A small helical binder against dienelactone hydrolase

The surface that this binder covers, on a dienelactone hydrolase from Actinomycetota, is built from several helices and their neighbouring loops. It offers aromatic and aliphatic side chains, interspersed with acidic residues and arginines.

The target's sequence is: MATVVLLHSALGLTRHVHDWADALRGDGHRVETPDMFGGETFHDLDTAVAFADGEGGPPAFTRPVIAQVRDIDGPVIYAGFSLGACVAQLLAMRREHAAGAVLMSGLVAPDWLDGEAWPDGLPAQLHRAAGDDWVSDEEAAALLAFTDGACEEFVYPGDGHLFGFEGWPEYDDDASHRMFERVSDFLGELD

The starting binder has 63 residues and three helices, with this sequence: GLELLKKLFNQFLDAVDDDDYELVQELFAEMKEEKKIALAENDDKAVRVSIHKLMGVVHVAIN

At the outset, the binder's first helix lies against target W112, L90 and R94, while its second reaches target D53 and E55. Its third runs from target D133 and W134, past W112, to F37 and P59. All structures and binding outcomes here are computed, and none is measured. Each step makes one replacement in the binder and is judged against the best design so far.

1. Does the L13Q variant outperform the starting design? No, it is predicted to bind far worse. In the first helix, L13 rests against target L90 and R94, whereas with glutamine the binder cannot be placed on the target with any certainty. A likely reading is that a polar amide suits this spot poorly, beside a leucine and the hydrocarbon stem of an arginine. We keep L13.

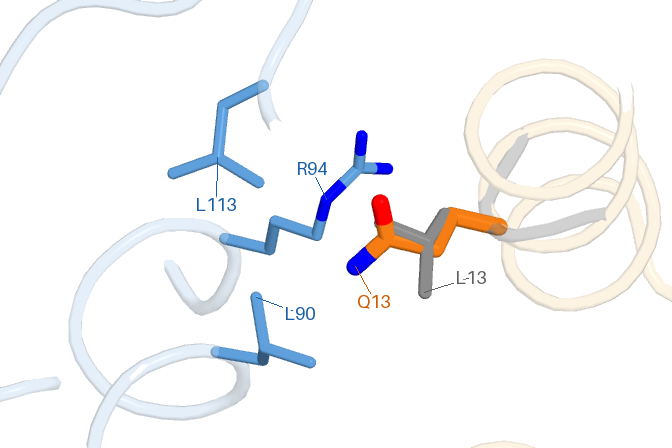
L13Q is laid onto the earlier pose near target L90, R94 and L113, with the old side chain gray, the new one orange and target residues blue. Only one of the repeated predictions is pictured each time, with dashes for its possible hydrogen bonds; the text counts only contacts that most of the models share.

2. Suppose we introduce H59F: is binding predicted to drop? No, it is predicted to rise. Near the end of the third helix, the histidine meets target A52, G54 and P59. Phenylalanine keeps those neighbours and adds target F37 and F51, although binder K35 loses its salt bridge to target D53. The larger, nonpolar ring probably fits better among the target's own rings. We carry F59 forward.

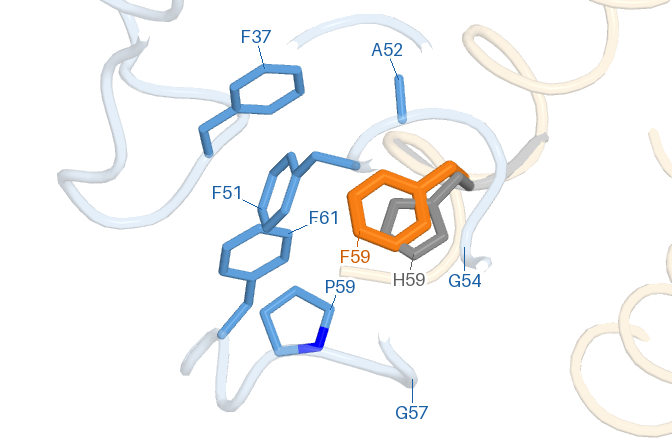
H59F is shown with target residues including F37, F51, A52, G54 and P59.

3. Up, down or flat: where does binding go after F28Y? Up, by prediction. In the second helix, F28 has no lasting contact with the target, and tyrosine only grazes target G54. The added hydroxyl may suit a partly exposed spot at the edge of the interface, but so faint a contact does not explain the gain. Y28 joins the best design so far.

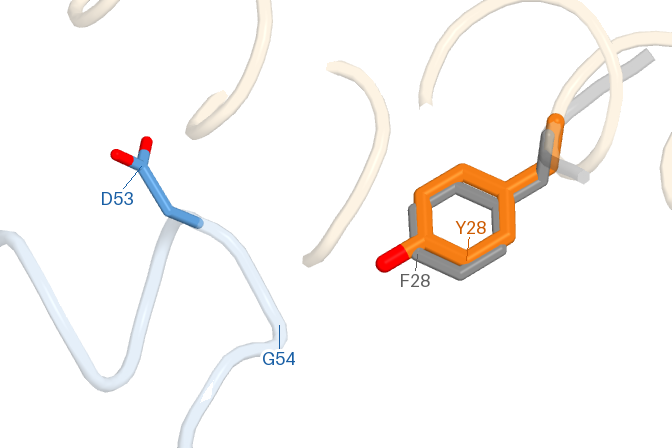
F28Y is shown beside target D53 and G54.

4. What impact does I51M have on binding strength? Predicted strength is essentially unaffected. Isoleucine at this third-helix position leans on target W112, and methionine does the same. The broad tryptophan ring seems to accept a flexible, unbranched hydrophobic partner as readily as a branched one. With nothing gained, I51 stays.

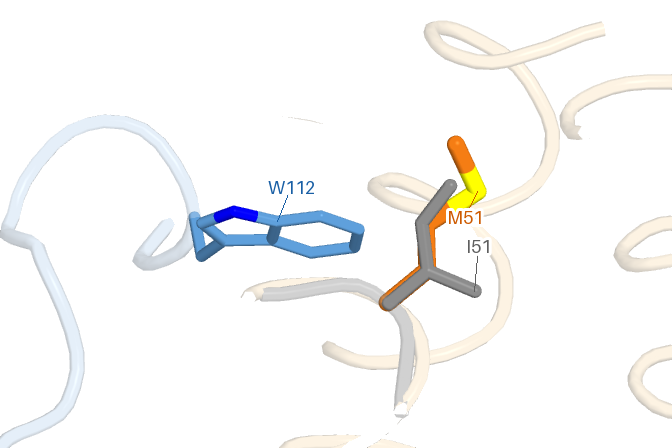
I51M is shown next to target W112.

5. What happens to binding if we go with L54V? It is predicted to improve. In the third helix, L54 touches target V108 and W112, while the shorter valine reaches only W112. Elsewhere, binder K6 settles against target D111, and binder S50 loses a hydrogen bond to target E139. A smaller side chain might let the helix sit more comfortably, though the contacts alone do not establish why. We carry V54 forward.

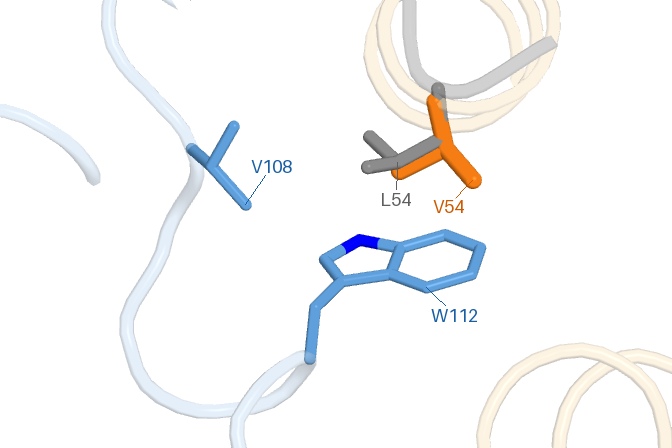
L54V is shown with target V108 and W112.

6. Would ordering D19E give us a better binder than we have now? No, the prediction is an equivalent one. From the loop after the first helix, D19 forms a salt bridge with target R70. The longer glutamate pairs with both R63 and R70 of the target, and the backbone of binder D17 gains a hydrogen bond to that same R70. Exposed polar contacts compete with water, which may be why these add so little. D19 stays.

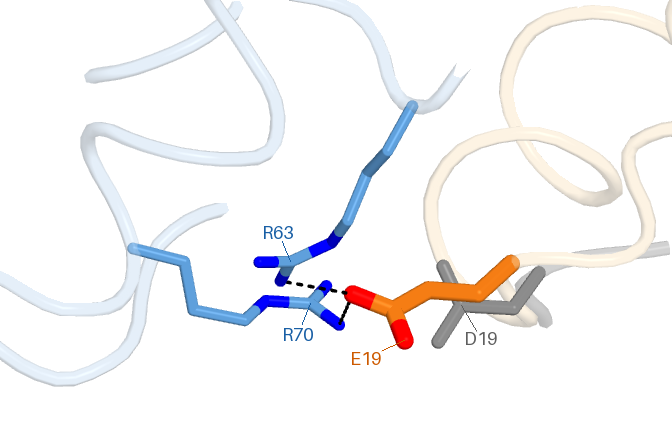
D19E is shown with target R63 and R70.

7. Does the I51V variant outperform the best design so far? No, they are predicted to perform alike. Valine preserves the isoleucine's contact with target W112, while binder D17 loses a salt bridge to target R95. Taken with the methionine result, this suggests that position 51 accepts nonpolar side chains of somewhat different sizes and shapes. We keep isoleucine.

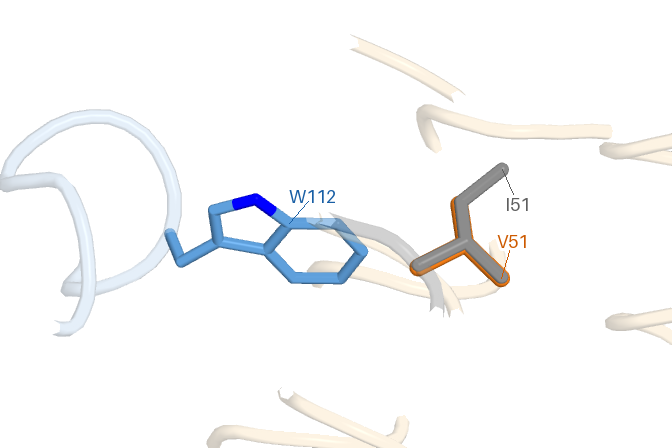
I51V is shown beside target W112.

8. Assume we make D17Q: should we expect binding to drop? No, it is predicted to stay level. At the end of the first helix, D17 forms salt bridges with target R94 and R95. Neutral glutamine gives these up and merely brushes R94, and binder L13 loses touch with target L90. The negative charge looks well matched to the arginines, yet it appears dispensable. The replacement is not adopted.

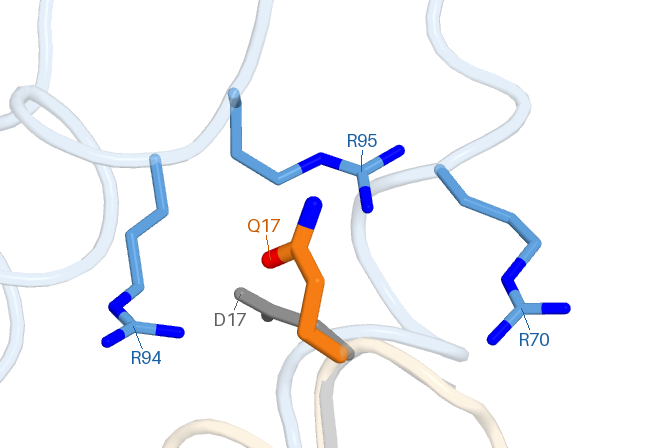
D17Q is shown among target R70, R94 and R95.

9. Is binding up, down or flat after K45Q? Flat, as modelled. Early in the third helix, K45 lies against target D133 and pairs with its charge. Glutamine makes no persistent contact, while elsewhere binder V16 comes to rest on target I66. Either the salt bridge contributes little or the new contact offsets its loss. K45 remains.

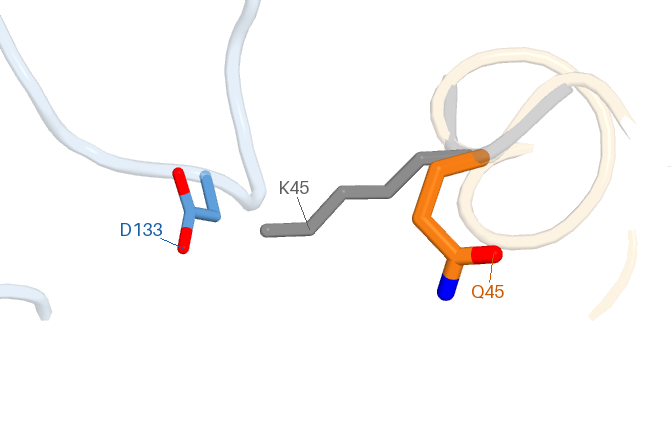
K45Q is shown with target D133.

10. How does N10F affect the strength of binding? The computed strength stays about the same. In the first helix, N10 hydrogen-bonds to the backbone of target W112 and D114 and touches target L113 and D114. Phenylalanine cannot make those hydrogen bonds, but it spreads across target L113, D114 and E116. Broader surface contact may make up for the polar bonds it surrenders. We keep N10.

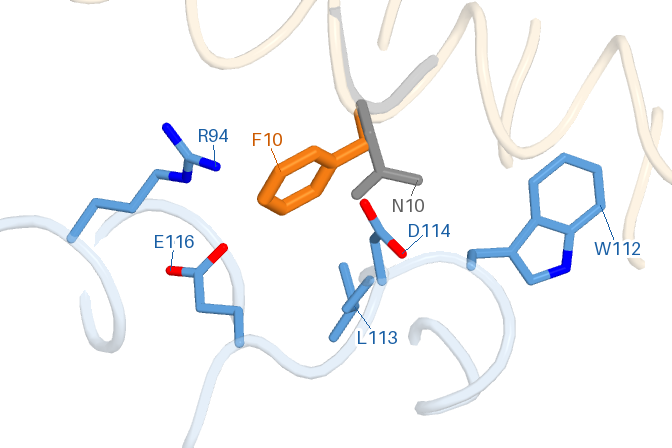
N10F is shown with target residues including W112, L113, D114 and E116.

11. What happens if we choose K6G? Very little, as predicted binding is roughly unchanged. The first-helix lysine lies along target D111 and W112 and forms a salt bridge with D111. Glycine retains only a trace of contact with W112, and the backbone of binder V16 gains a hydrogen bond to target R70. This charge pair also seems optional, even when exchanged for a residue that generally destabilizes helices. K6 stays.

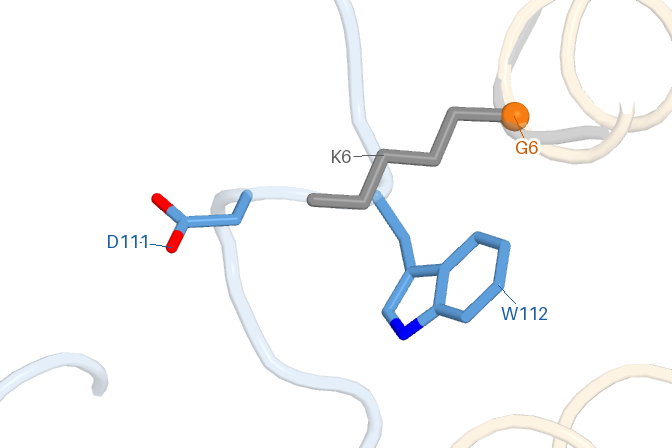
K6G is shown beside target D111 and W112.

12. Would we get a better binder by ordering I62A? Yes, a better one is predicted. In the best design so far, I62 sits at the tip of the third helix without consistently meeting the target, and alanine just skims target P64. Binder K35 gains a hydrogen bond to the backbone of target D53, while binder K6 no longer nestles against target D111. Trimming an idle hydrophobic side chain may help the binder settle, but the local contacts leave the cause unclear. We carry A62 forward.

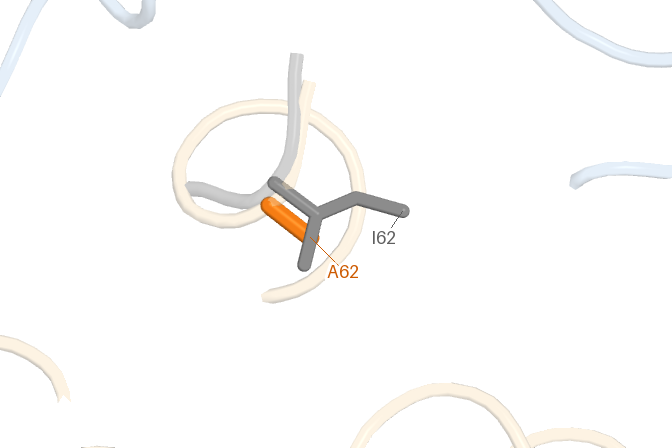
I62A is shown alone, with no target residue near enough to be drawn.

13. Does V16W beat the best design so far at binding? No, the two are expected to perform alike. In the first helix, V16 touches target I66, and its backbone hydrogen-bonds to target R70. Tryptophan instead lies against target L90, L91 and R94. Binder Y21 gains contact with target P64 and binder K35 a salt bridge to target D53, but binder D14 loses its bridge to target R94. The large ring apparently trades one set of contacts for another of similar worth, and V16 stays.

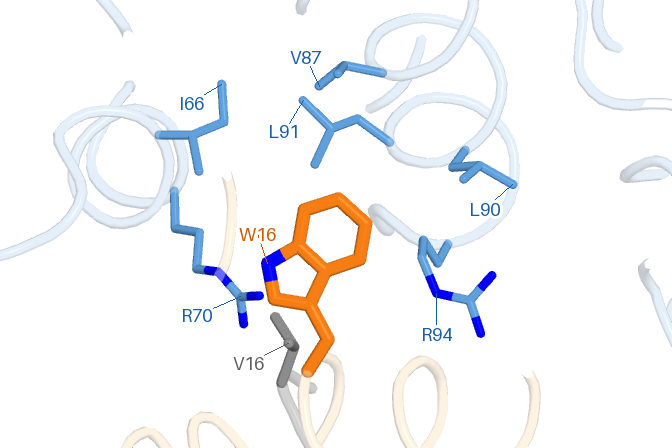
V16W is shown with target residues including I66, R70, L90, L91 and R94.

14. Suppose F59P is introduced: is binding predicted to drop? Yes, and the predicted drop is large. Phenylalanine sits among target F37, F51, A52, G54 and P59, whereas the new proline meets target W134 in a shifted pose. Binder F9 and F12 now reach target P59, and F9 also meets target L90. Meanwhile, contacts from binder D19, K35 and K45 to target R70, D53 and D133, respectively, are lost. Proline removes the aromatic ring and lacks the backbone NH that a helix uses, so both effects may contribute. We keep F59.

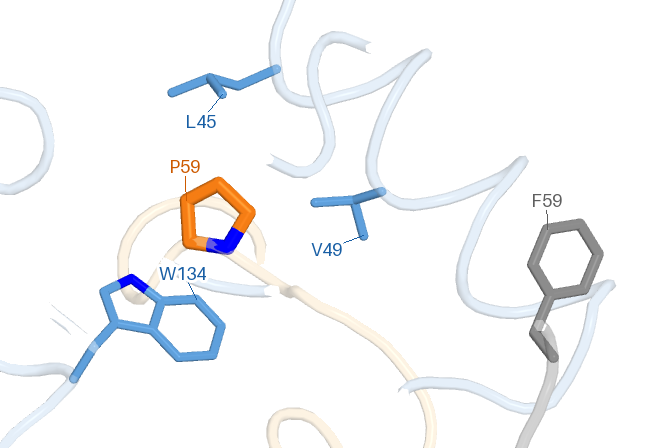
F59P is shown with the old binder laid onto the new pose, near target L45, V49 and W134.

15. Up, down or flat: what follows F59Y? Predicted binding is flat. Tyrosine holds on to target F37, F51 and A52 but lets go of target G54 and P59, and binder N63 also parts from target P59. Both phenylalanine and tyrosine reach the target's F37 and F51, which histidine and proline do not, so contact with those rings is plausibly what matters. F59 remains.

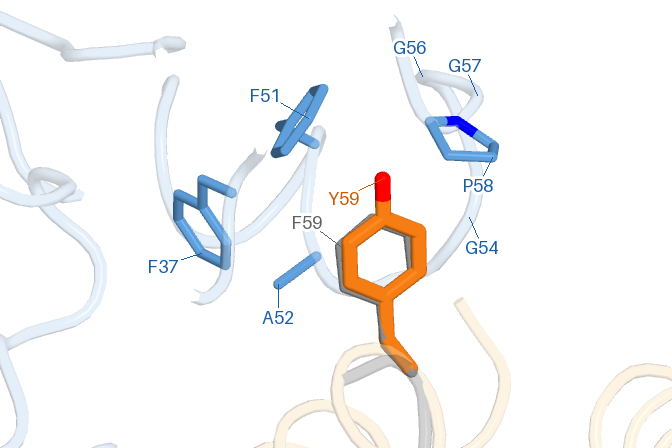
F59Y is shown with target residues including F37, F51, A52 and G54.

16. What is the effect of M55S on binding strength? There is no clear effect in the prediction. In the third helix, M55 has only glancing contact with target A52 and D53, while serine forms a hydrogen bond to D53. Binder K35 gains a salt bridge to that aspartate, and binder S50 loses its hydrogen bond to target W112. A long hydrophobic side chain seems unnecessary here, but serine brings no advantage, so M55 stays.

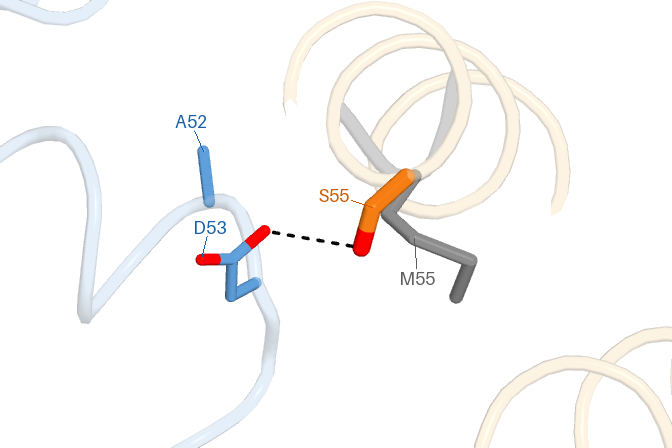
M55S is shown next to target A52 and D53.

17. What becomes of binding if we go with N10Q? It is predicted to be much the same. Asparagine bonds to the target backbone at W112 and D114; glutamine keeps the D114 bond, adds one to target E116 and touches target L113. Among other shifts, binder D14 comes close to the like charge of target E116, and binder H52 leaves target V49. Since phenylalanine is tolerated too, position 10 appears to need no particular hydrogen-bond pattern. We keep N10.

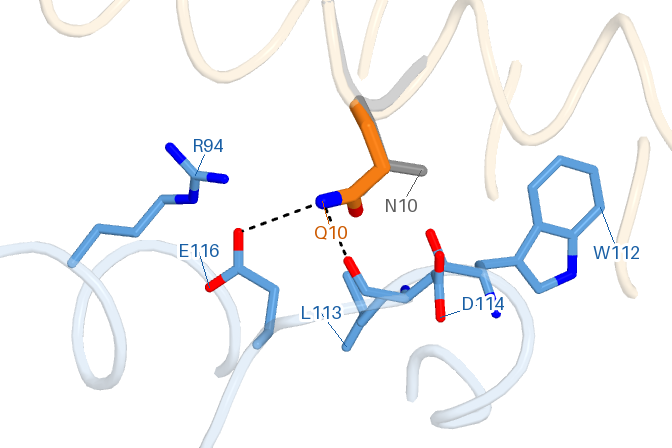
N10Q is shown among target R94, W112, L113, D114 and E116.

18. Would an order for G56Q bring us a better binder? No, we should expect an equivalent one. In the third helix, G56 scarcely reaches target A52 and L83, while glutamine makes firmer contact with A52. Binder K6 regains close contact with target D111, but binder K35 loses its hydrogen bond to target D53, and binder H52 and V57 part from target V49 and L90, respectively. The gains and losses may simply cancel. G56 stays.

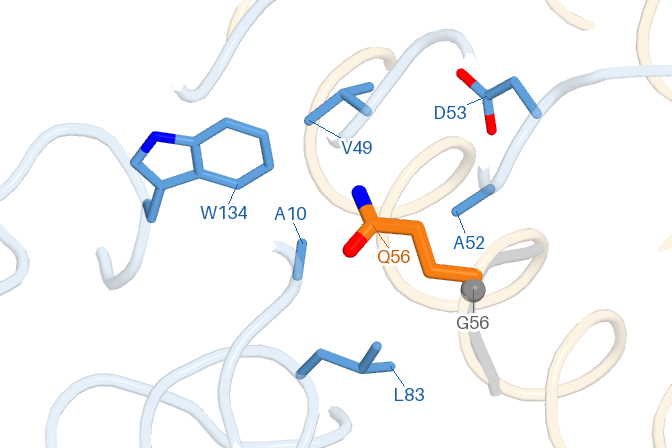
G56Q is shown with target residues including V49, A52, D53 and L83.

The best design overall carries H59F, F28Y, L54V and I62A. It is predicted to bind far better than the start, and its interface is modelled with confidence.

Its sequence is: GLELLKKLFNQFLDAVDDDDYELVQELYAEMKEEKKIALAENDDKAVRVSIHKVMGVVFVAAN

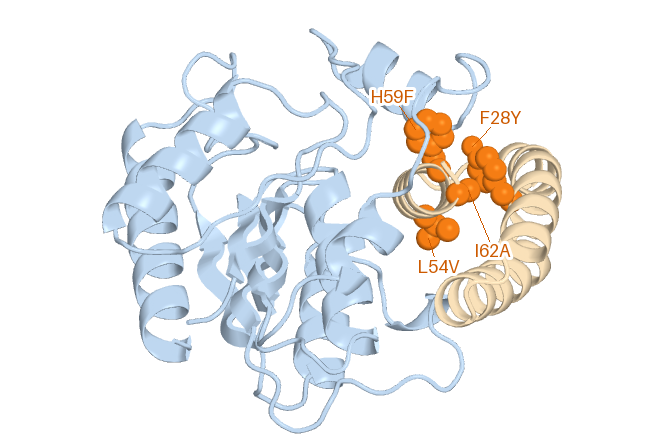
The whole final complex is shown with the target pale blue, the binder pale orange and the side chains that differ from the start as orange spheres.

What, then, does this target want from a binder? The predictions favor a nonpolar side chain such as leucine at binder position 13, against target L90 and R94, and phenylalanine or tyrosine at position 59, against target F37 and F51. In the best design, target W112 is also surrounded by the binder's hydrophobic L2, L5, F9, I51 and V54. Here position 51 accepts isoleucine, methionine or valine, while position 54 does better with valine than leucine. At the margins, the predictions prefer tyrosine at 28 and alanine at 62, for reasons the contacts leave open.

The salt bridges from binder positions 6, 17 and 45 can each be given up with little predicted cost, although their joint removal is untested. An extra bridge at 19 brings no clear benefit, nor does extra bulk at 10, 16 or 56. What the predictions warn against is a polar residue such as glutamine at position 13, and proline in place of the aromatic ring at position 59.